Researcher: The target is a plasmid stabilization protein from Streptomycetaceae, with this sequence: MSYTIEYHPKAELVRRSLPRAALTALDTLERQLQRDPWGAGTRMSGGLKDTLEAPFGRYGFATYVVQDARVLVSVIHLSWAG

The starting minibinder is: MSEFLERFGSEGRLRRTMRHILRAIAAEADPEAVRAVRRALREATDERELEKAYNQLIEVIRKVQQ

The predicted pose of the binder on its target:
């Protein structure tokens, strides 16, 4: 089973501004999300049950929501400190 | 609320982001600088102190990237 990945507008804006190293690291995370989004990150304690966080590369952090019924991962937040 | 925290979505996410970065750079960064940022992060009780810790982390990152 392969999940579809979509980016919310604010996350898409960050994605468009990422340097090459960050985009390479994000590609790796996207492949993991497509195969196993529940295993790719950590569920948020005390938060929304279907919302997870995962690092990418050395300076990146992503927040995403998994909807199994739609086979969909929605990336709602990205940050990159490098 | 603030533009600083909005960048990260929440205080909790900012703290988790900072801990991730500290772990990722620890082998290449000045160990005293890493310890100082970790301490500042643990001791930060409000957004102003947290932003100060974040700015210290950014300086550590810049030195690693040189």
């Amino acid at each position: 089973m392969s999940y579809t990945i979509e980016y919310h507008p604010k996350a898409e804006l960050v994605r468009r501004s990422l340097p090459r190293a960050a985009l390479t690291a994000l590609d790796t995370l996207e492949r993991q999300l497509q195969r196993d989004p529940w295993g790719a990150g950590t569920r948020m304690s005390g938060g929304l049950k279907d919302t997870l966080e995962a690092p990418f590369g050395r300076y990146g952090f992503a927040t995403y929501v998994v909807q199994d019924a739609r086979v969909l991962v929605s990336v709602i937040h990205l940050s990159w400190a490098g | 609320m603030s533009e600083f925290l909005e960048r990260f979505g929440s205080e909790g996410r900012l703290r988790r982001t900072m801990r991730h970065i500290l772990r990722a750079i620890a082998a290449e960064a000045d160990p005293e600088a890493v310890r100082a940022v970790r301490r500042a992060l643990r001791e930060a009780t409000d957004e102003r102190e947290l932003e100060k810790a974040y700015n210290q982390l950014i300086e550590v990152i810049r030195k690693v990237q040189q």

Modeller: All structures and outcomes here come from computation, and none from experimental measurement.

Researcher: What happens when the binder has leucine in place of His20 and tyrosine in place of Ile61?

Modeller: The design comes out behind the starting one in the prediction. Position 20 is in the binder's helix 2 and position 61 in helix 4. Neither sequence can be placed reliably on the target, so there are no contacts to explain the difference. The starting design remains the parent, the best so far and the one that receives the next substitutions.

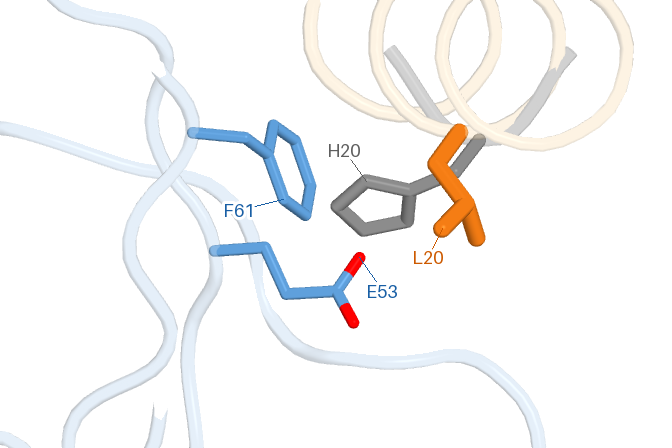
Leucine in place of His20 near target Glu53 and Phe61, with the old binder laid onto the new pose, the old side chain gray, the new one orange and target residues blue. Only one of the repeated predictions is pictured each time, with dashes for its possible hydrogen bonds; a bond that most other predictions lack is treated as absent in the text.

Researcher: And phenylalanine in place of Arg13, with glutamate in place of Gln65?

Modeller: This pair comes out ahead in the prediction, and a defined interface appears. On helix 2, Phe13 rests against the target's Glu53, Phe61, Ala62 and His77. On helix 4, Glu65 forms a salt bridge with target Arg58, and both hydrogen-bonds to and packs against target Tyr59. An aromatic ring plausibly suits the first patch and a negative charge the second, though their contributions can't be separated. Both carry forward in the new parent.

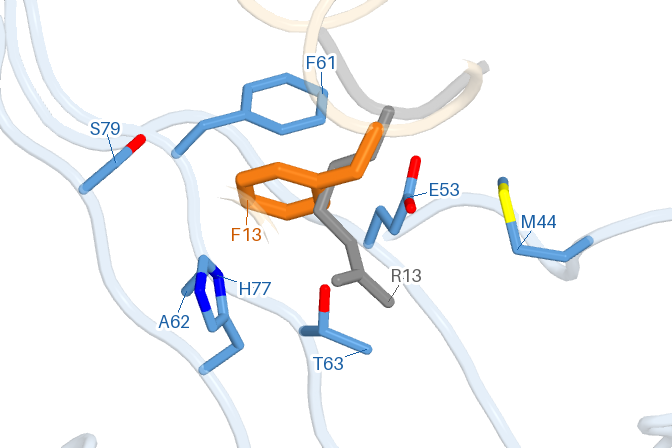
Phenylalanine in place of Arg13, with target residues including Glu53, Phe61, Ala62 and His77.

Researcher: What about valine in place of Ile25 and serine in place of Glu65?

Modeller: That comes out far behind in the prediction, with no dependable placement on the target. In the parent, Ile25 on helix 2 and Glu65 both touch target Tyr59. Valine shortens the first side chain, and serine lacks the reach and charge for the salt bridge to target Arg58. Either loss could be responsible.

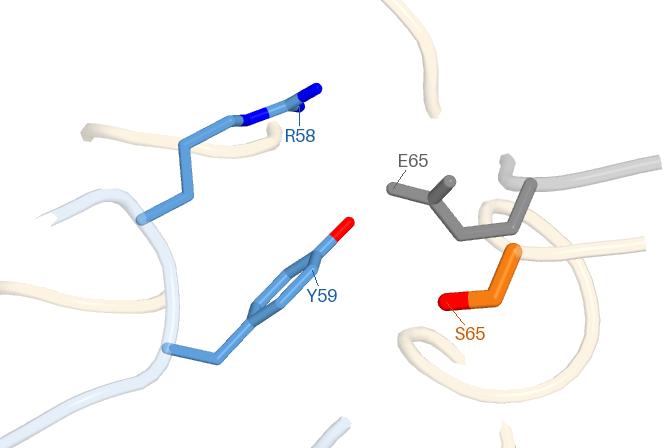
Serine in place of Glu65, with target Arg58 and Tyr59.

Researcher: How does leucine in place of Ile25 do alone?

Modeller: It comes out level with the parent in the prediction. Leucine lies against target Tyr59 as isoleucine does, which suggests this contact accepts a differently branched hydrophobic side chain of the same size. The parent keeps Ile25.

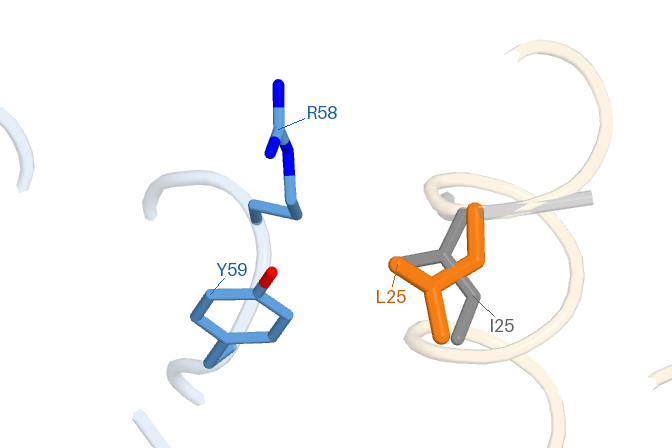
Leucine in place of Ile25, with target Arg58 and Tyr59.

Researcher: Suppose the binder has tyrosine in place of Phe13 and aspartate in place of Glu28.

Modeller: The prediction has it about even, so neither is kept. Tyr13 still packs against the target's Glu53, Phe61 and His77, loses Ala62, and adds hydrogen bonds to Ser79 and the Phe61 backbone. Asp28, on helix 2, preserves the salt bridge that Glu28 makes with target Arg58. New hydrogen bonds need not bring a net gain, since polar groups give up water to form them.

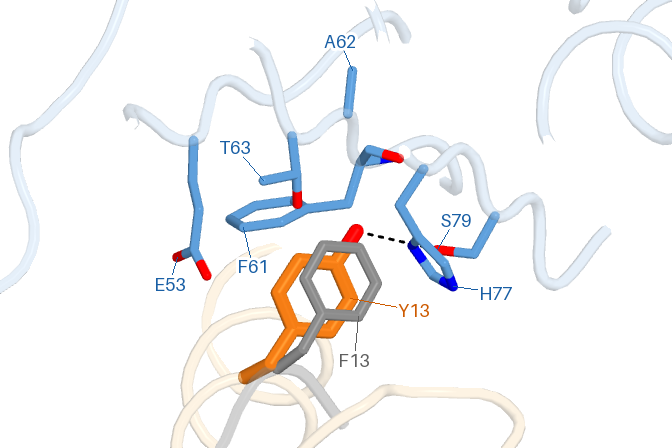
Tyrosine in place of Phe13, with target residues including Glu53, Phe61, His77 and Ser79.

Researcher: What follows from serine in place of Gly9 and isoleucine in place of Ala24?

Modeller: The design falls far behind in the prediction, and its position on the target becomes uncertain. In the parent, Gly9 sits in a loop and just grazes target His77, while Ala24 on helix 2 meets target Arg58. The loop may need glycine's backbone freedom, or branched isoleucine may fit poorly in the helix; the pair doesn't tell us which.

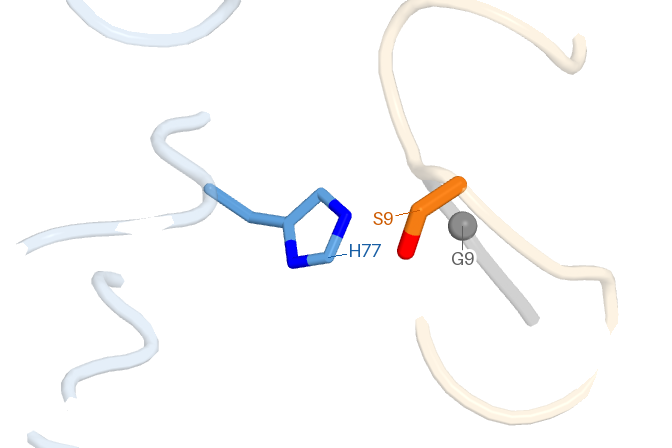
Serine in place of Gly9, with target His77.

Researcher: And leucine in place of Ile25 together with aspartate in place of Glu47?

Modeller: Design and parent come out about equal in the prediction. Leu25 keeps the contact with target Tyr59, and position 47, on helix 4, has no consistent contact with the target as either acid. Elsewhere, binder Ile58 gains packing against target Ala81, without an overall advantage. The parent is unchanged.

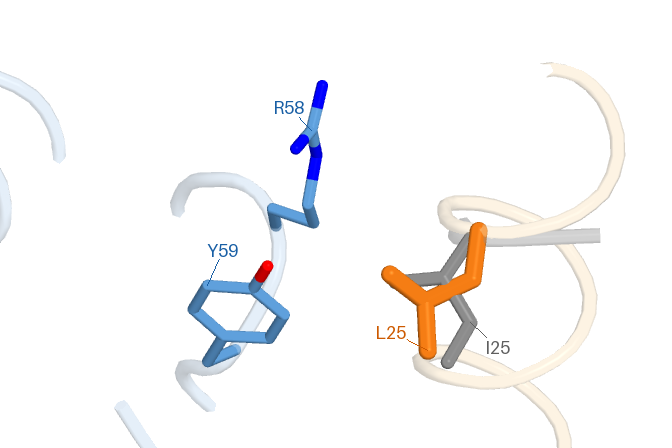
Leucine in place of Ile25, beside target Arg58 and Tyr59.

Researcher: What about glutamine in place of Arg7, again with leucine in place of Ile25?

Modeller: This also comes out level in the prediction and isn't carried forward. Position 7, on helix 1, hydrogen-bonds to target His77 through its own backbone, which glutamine supplies just as arginine does. Leu25 again maintains the packing against target Tyr59.

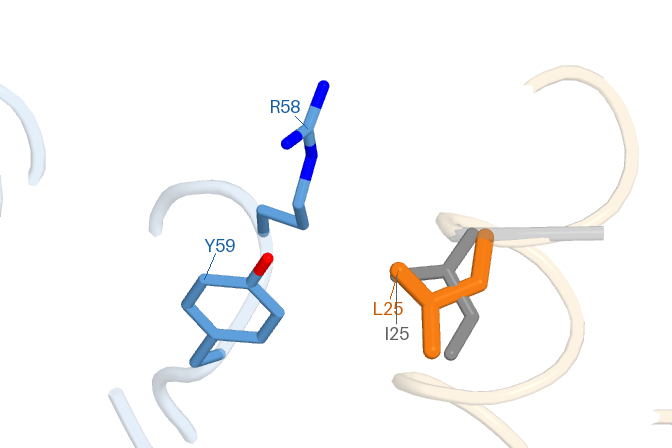
Target Arg58 and Tyr59, with leucine in place of the binder's Ile25.

Researcher: How does methionine in place of Ala24 fare?

Modeller: It comes out neither ahead nor behind in the prediction, so Ala24 stays. Both residues pack against target Arg58, and the longer one finds no new partner. There seems to be room here for a flexible side chain, so size alone is unlikely to explain the earlier design containing Ile24.

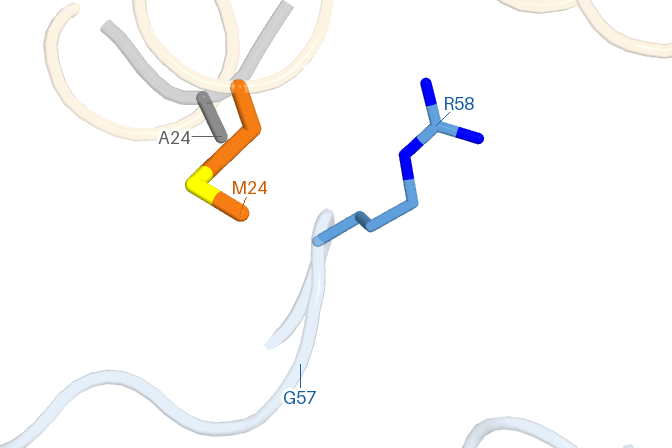
Methionine in place of Ala24, with target Gly57 and Arg58.

Researcher: Now take leucine in place of Phe8 and glutamine in place of Glu28.

Modeller: The prediction puts that far behind, with no reliable arrangement of the complex. The parent's Phe8, on helix 1, leans on target Ser79, and its Glu28 pairs with target Arg58. Leucine removes the ring and glutamine the charge. A need for that charge would fit the level result with Asp28, but neither substitution is isolated here.

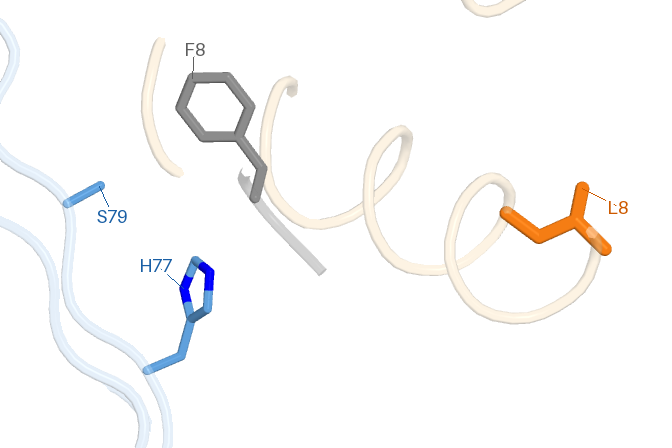
Leucine in place of Phe8, with target His77 and Ser79 and the variant laid onto the earlier design's pose.

Researcher: What do tyrosine in place of His20 and tryptophan in place of Ile25 do?

Modeller: Together they come out far behind in the prediction, and the binder has no clear position. In the parent, His20 packs against the target's Pro55 and Phe61 and hydrogen-bonds to the backbone of its loop at Gly57 and Arg58. Ile25 touches Tyr59 in the same target loop. The larger rings may crowd this region, though the blame can't be divided between them.

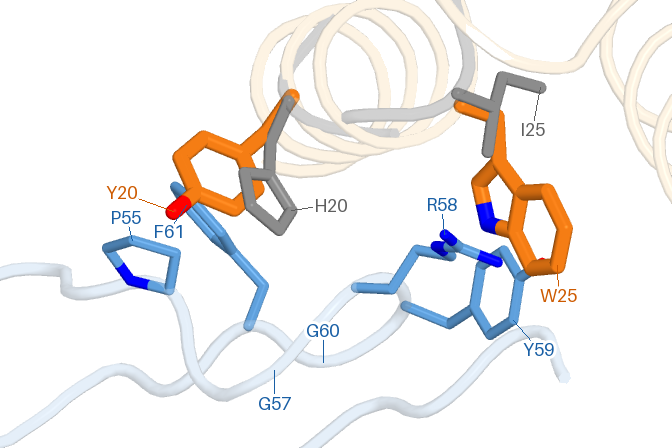
Tyrosine in place of His20 and tryptophan in place of Ile25, laid onto the earlier design's pose, with target Pro55 and Gly57 through Phe61.

Researcher: And glutamine in place of Arg7 by itself?

Modeller: That design comes out ahead in the prediction and becomes the parent. The backbone hydrogen bond to target His77 is there before and after, so the contacts don't explain the gain. Nor do they show why the same substitution gives no advantage alongside Leu25.

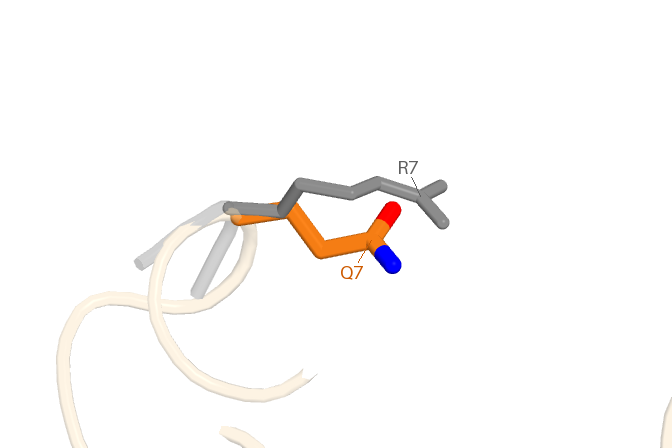
Glutamine in place of Arg7, with no target residue near enough to be drawn.

Researcher: What happens with threonine in place of Ile21?

Modeller: In the prediction it lands far behind, with no trustworthy placement. Ile21, on helix 2, packs against target Tyr59. Threonine is smaller and brings a polar hydroxyl, so it probably covers the tyrosine poorly. As a lone substitution, it points to Ile21 as an important residue.

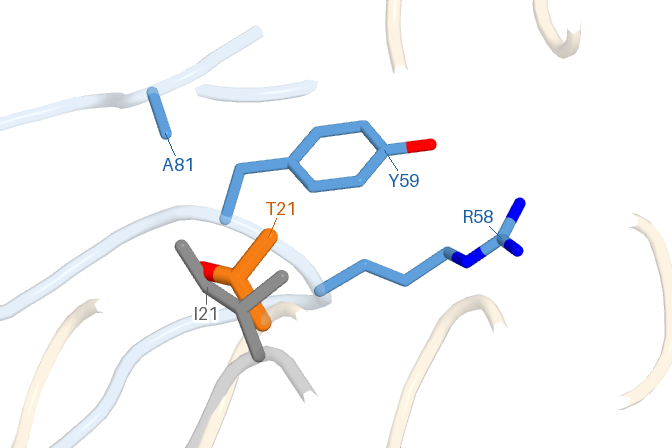
Threonine in place of Ile21, with target Arg58, Tyr59 and Ala81.

Researcher: What about tyrosine in place of His20 on its own?

Modeller: It comes out behind in the prediction. Tyrosine still packs against target Pro55 and Phe61, but the hydrogen bonds to the backbone of target Gly57 and Arg58 disappear. Other packing goes too: binder Phe13 with target His77, binder Arg16 with target Phe61, and binder Ala24 with target Arg58. The longer ring may be nudging helix 2 out of position.

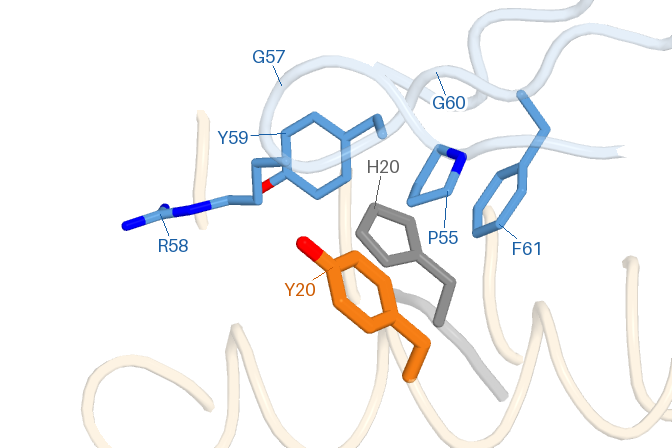
Tyrosine in place of His20, with target Pro55 and Gly57 through Phe61.

Researcher: And arginine in place of His20?

Modeller: This one comes out far behind in the prediction, leaving the complex poorly defined. Arginine can donate hydrogen bonds, but it is long and would bring positive charge near target Arg58. Taken with the tyrosine result, this suggests that histidine's compact ring suits the site because it can pack and reach the target loop's backbone at once.

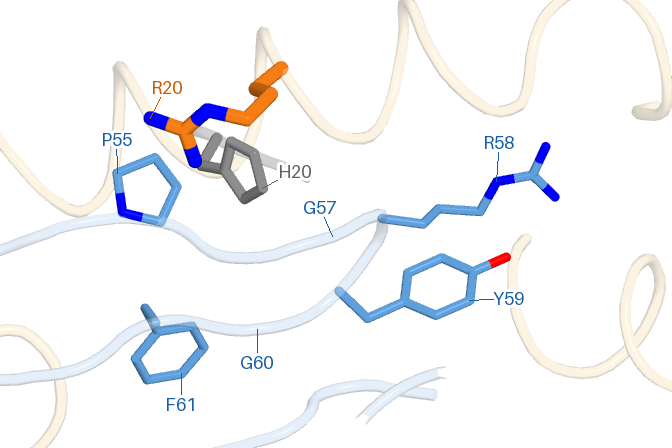
Arginine in place of His20, with target Pro55 and Gly57 through Phe61.

Researcher: How about arginine in place of Phe13 and tyrosine in place of Ile21?

Modeller: The pair ends up far behind in the prediction, without a settled position on the target. Restoring the starting arginine removes the ring that sits against target Glu53, Phe61, Ala62 and His77. Tyrosine, meanwhile, may be too bulky where Ile21 meets target Tyr59. Either or both could account for the drop.

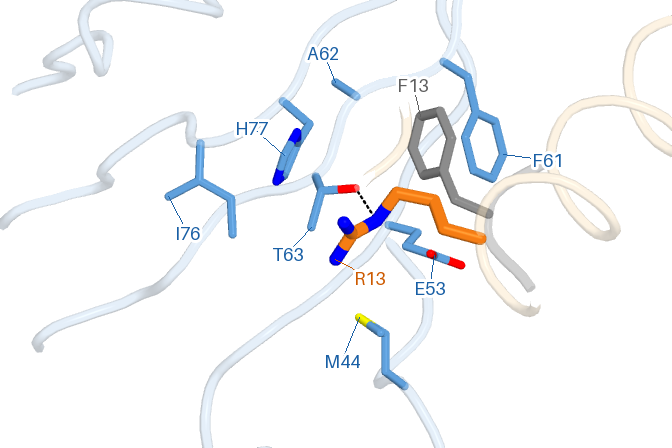
Arginine in place of Phe13, with target residues including Glu53, Phe61, Ala62 and His77.

Researcher: What does arginine in place of Phe8 do?

Modeller: The design comes out behind its parent in the prediction. Phe8 packs against target Ser79, whereas Arg8 finds no lasting partner on the target. Binder Phe13 also loses target His77, and binder Arg16 loses target Phe61, so the ring at position 8 may help seat the neighbouring helix.

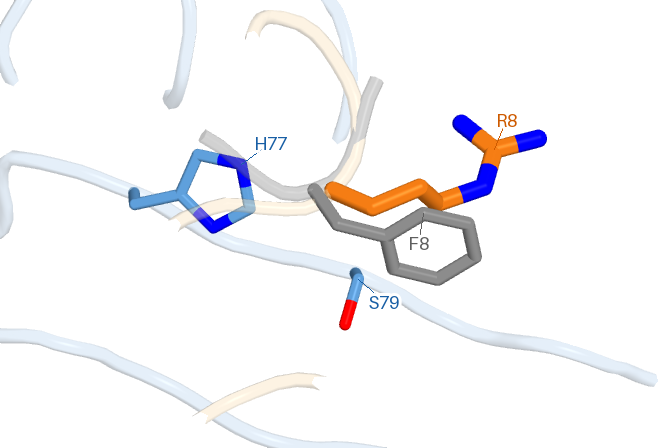
Arginine in place of Phe8, with target His77 and Ser79.

Researcher: And methionine in place of Thr17?

Modeller: It comes out far ahead in the prediction and is kept. Thr17, on helix 2, touches only target Phe61. Methionine retains that contact and extends to the target's Ser79, Trp80 and Ala81, while the backbone of binder Phe8 gains a hydrogen bond to target His77. The long, flexible, nonpolar side chain probably fills space across the target's strands that threonine can't reach. Methionine also generally suits a helix better.

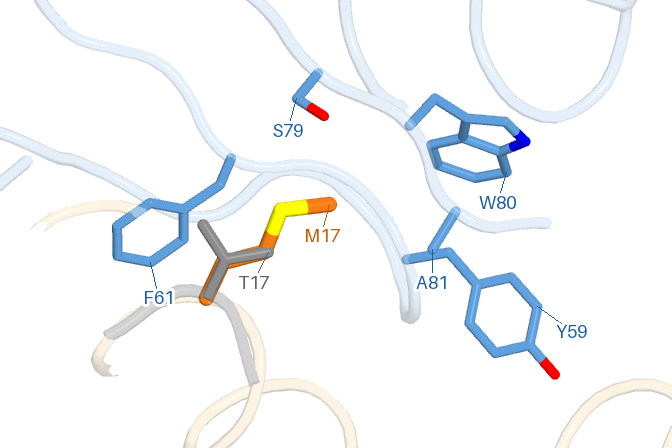
Methionine in place of Thr17, with target Tyr59, Phe61, Ser79, Trp80 and Ala81.

Researcher: Which design is best overall?

Modeller: The one with glutamine in place of Arg7, phenylalanine in place of Arg13, methionine in place of Thr17 and glutamate in place of Gln65. It comes out far ahead of the start in the prediction, with a confidently modelled interface. Its sequence is: MSEFLEQFGSEGFLRRMMRHILRAIAAEADPEAVRAVRRALREATDERELEKAYNQLIEVIRKVEQ

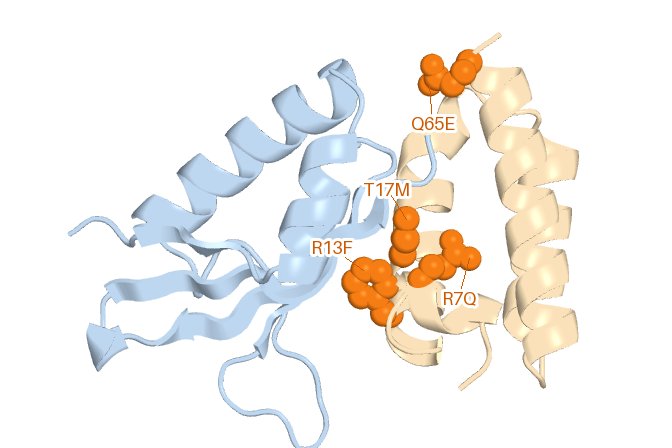
The whole final complex, with the target pale blue, the binder pale orange and side chains that differ from the start as orange spheres.

Researcher: So what does this target want from a binder?

Modeller: The predictions favor a helix that lays sizeable hydrophobic side chains across the target's strands around Phe61. That means an aromatic ring at binder position 13, with tyrosine apparently tolerated, and methionine at 17 reaching target Ser79, Trp80 and Ala81. Binder Arg16 adds a salt bridge to target Glu53. The backbone at binder positions 7 and 8 hydrogen-bonds to target His77, with glutamine and phenylalanine the favored residues there.

Along the target's loop, they favor histidine at binder position 20 for its combination of packing and hydrogen bonds. Aliphatic side chains at binder positions 21, 25 and 61 cover target Tyr59, and binder Ile58 meets target Ala81. Acidic residues at binder positions 28 and 65 pair with target Arg58, although neither is varied alone. Leucine at 25 and methionine at 24 are accepted without gain.

The single substitutions to avoid, by these predictions, are tyrosine or arginine at 20, threonine at 21 and arginine at 8. Paired substitutions also suggest caution about removing either acid or the ring at 13, putting large aromatics at 21 or 25, and combining serine at 9 with isoleucine at 24.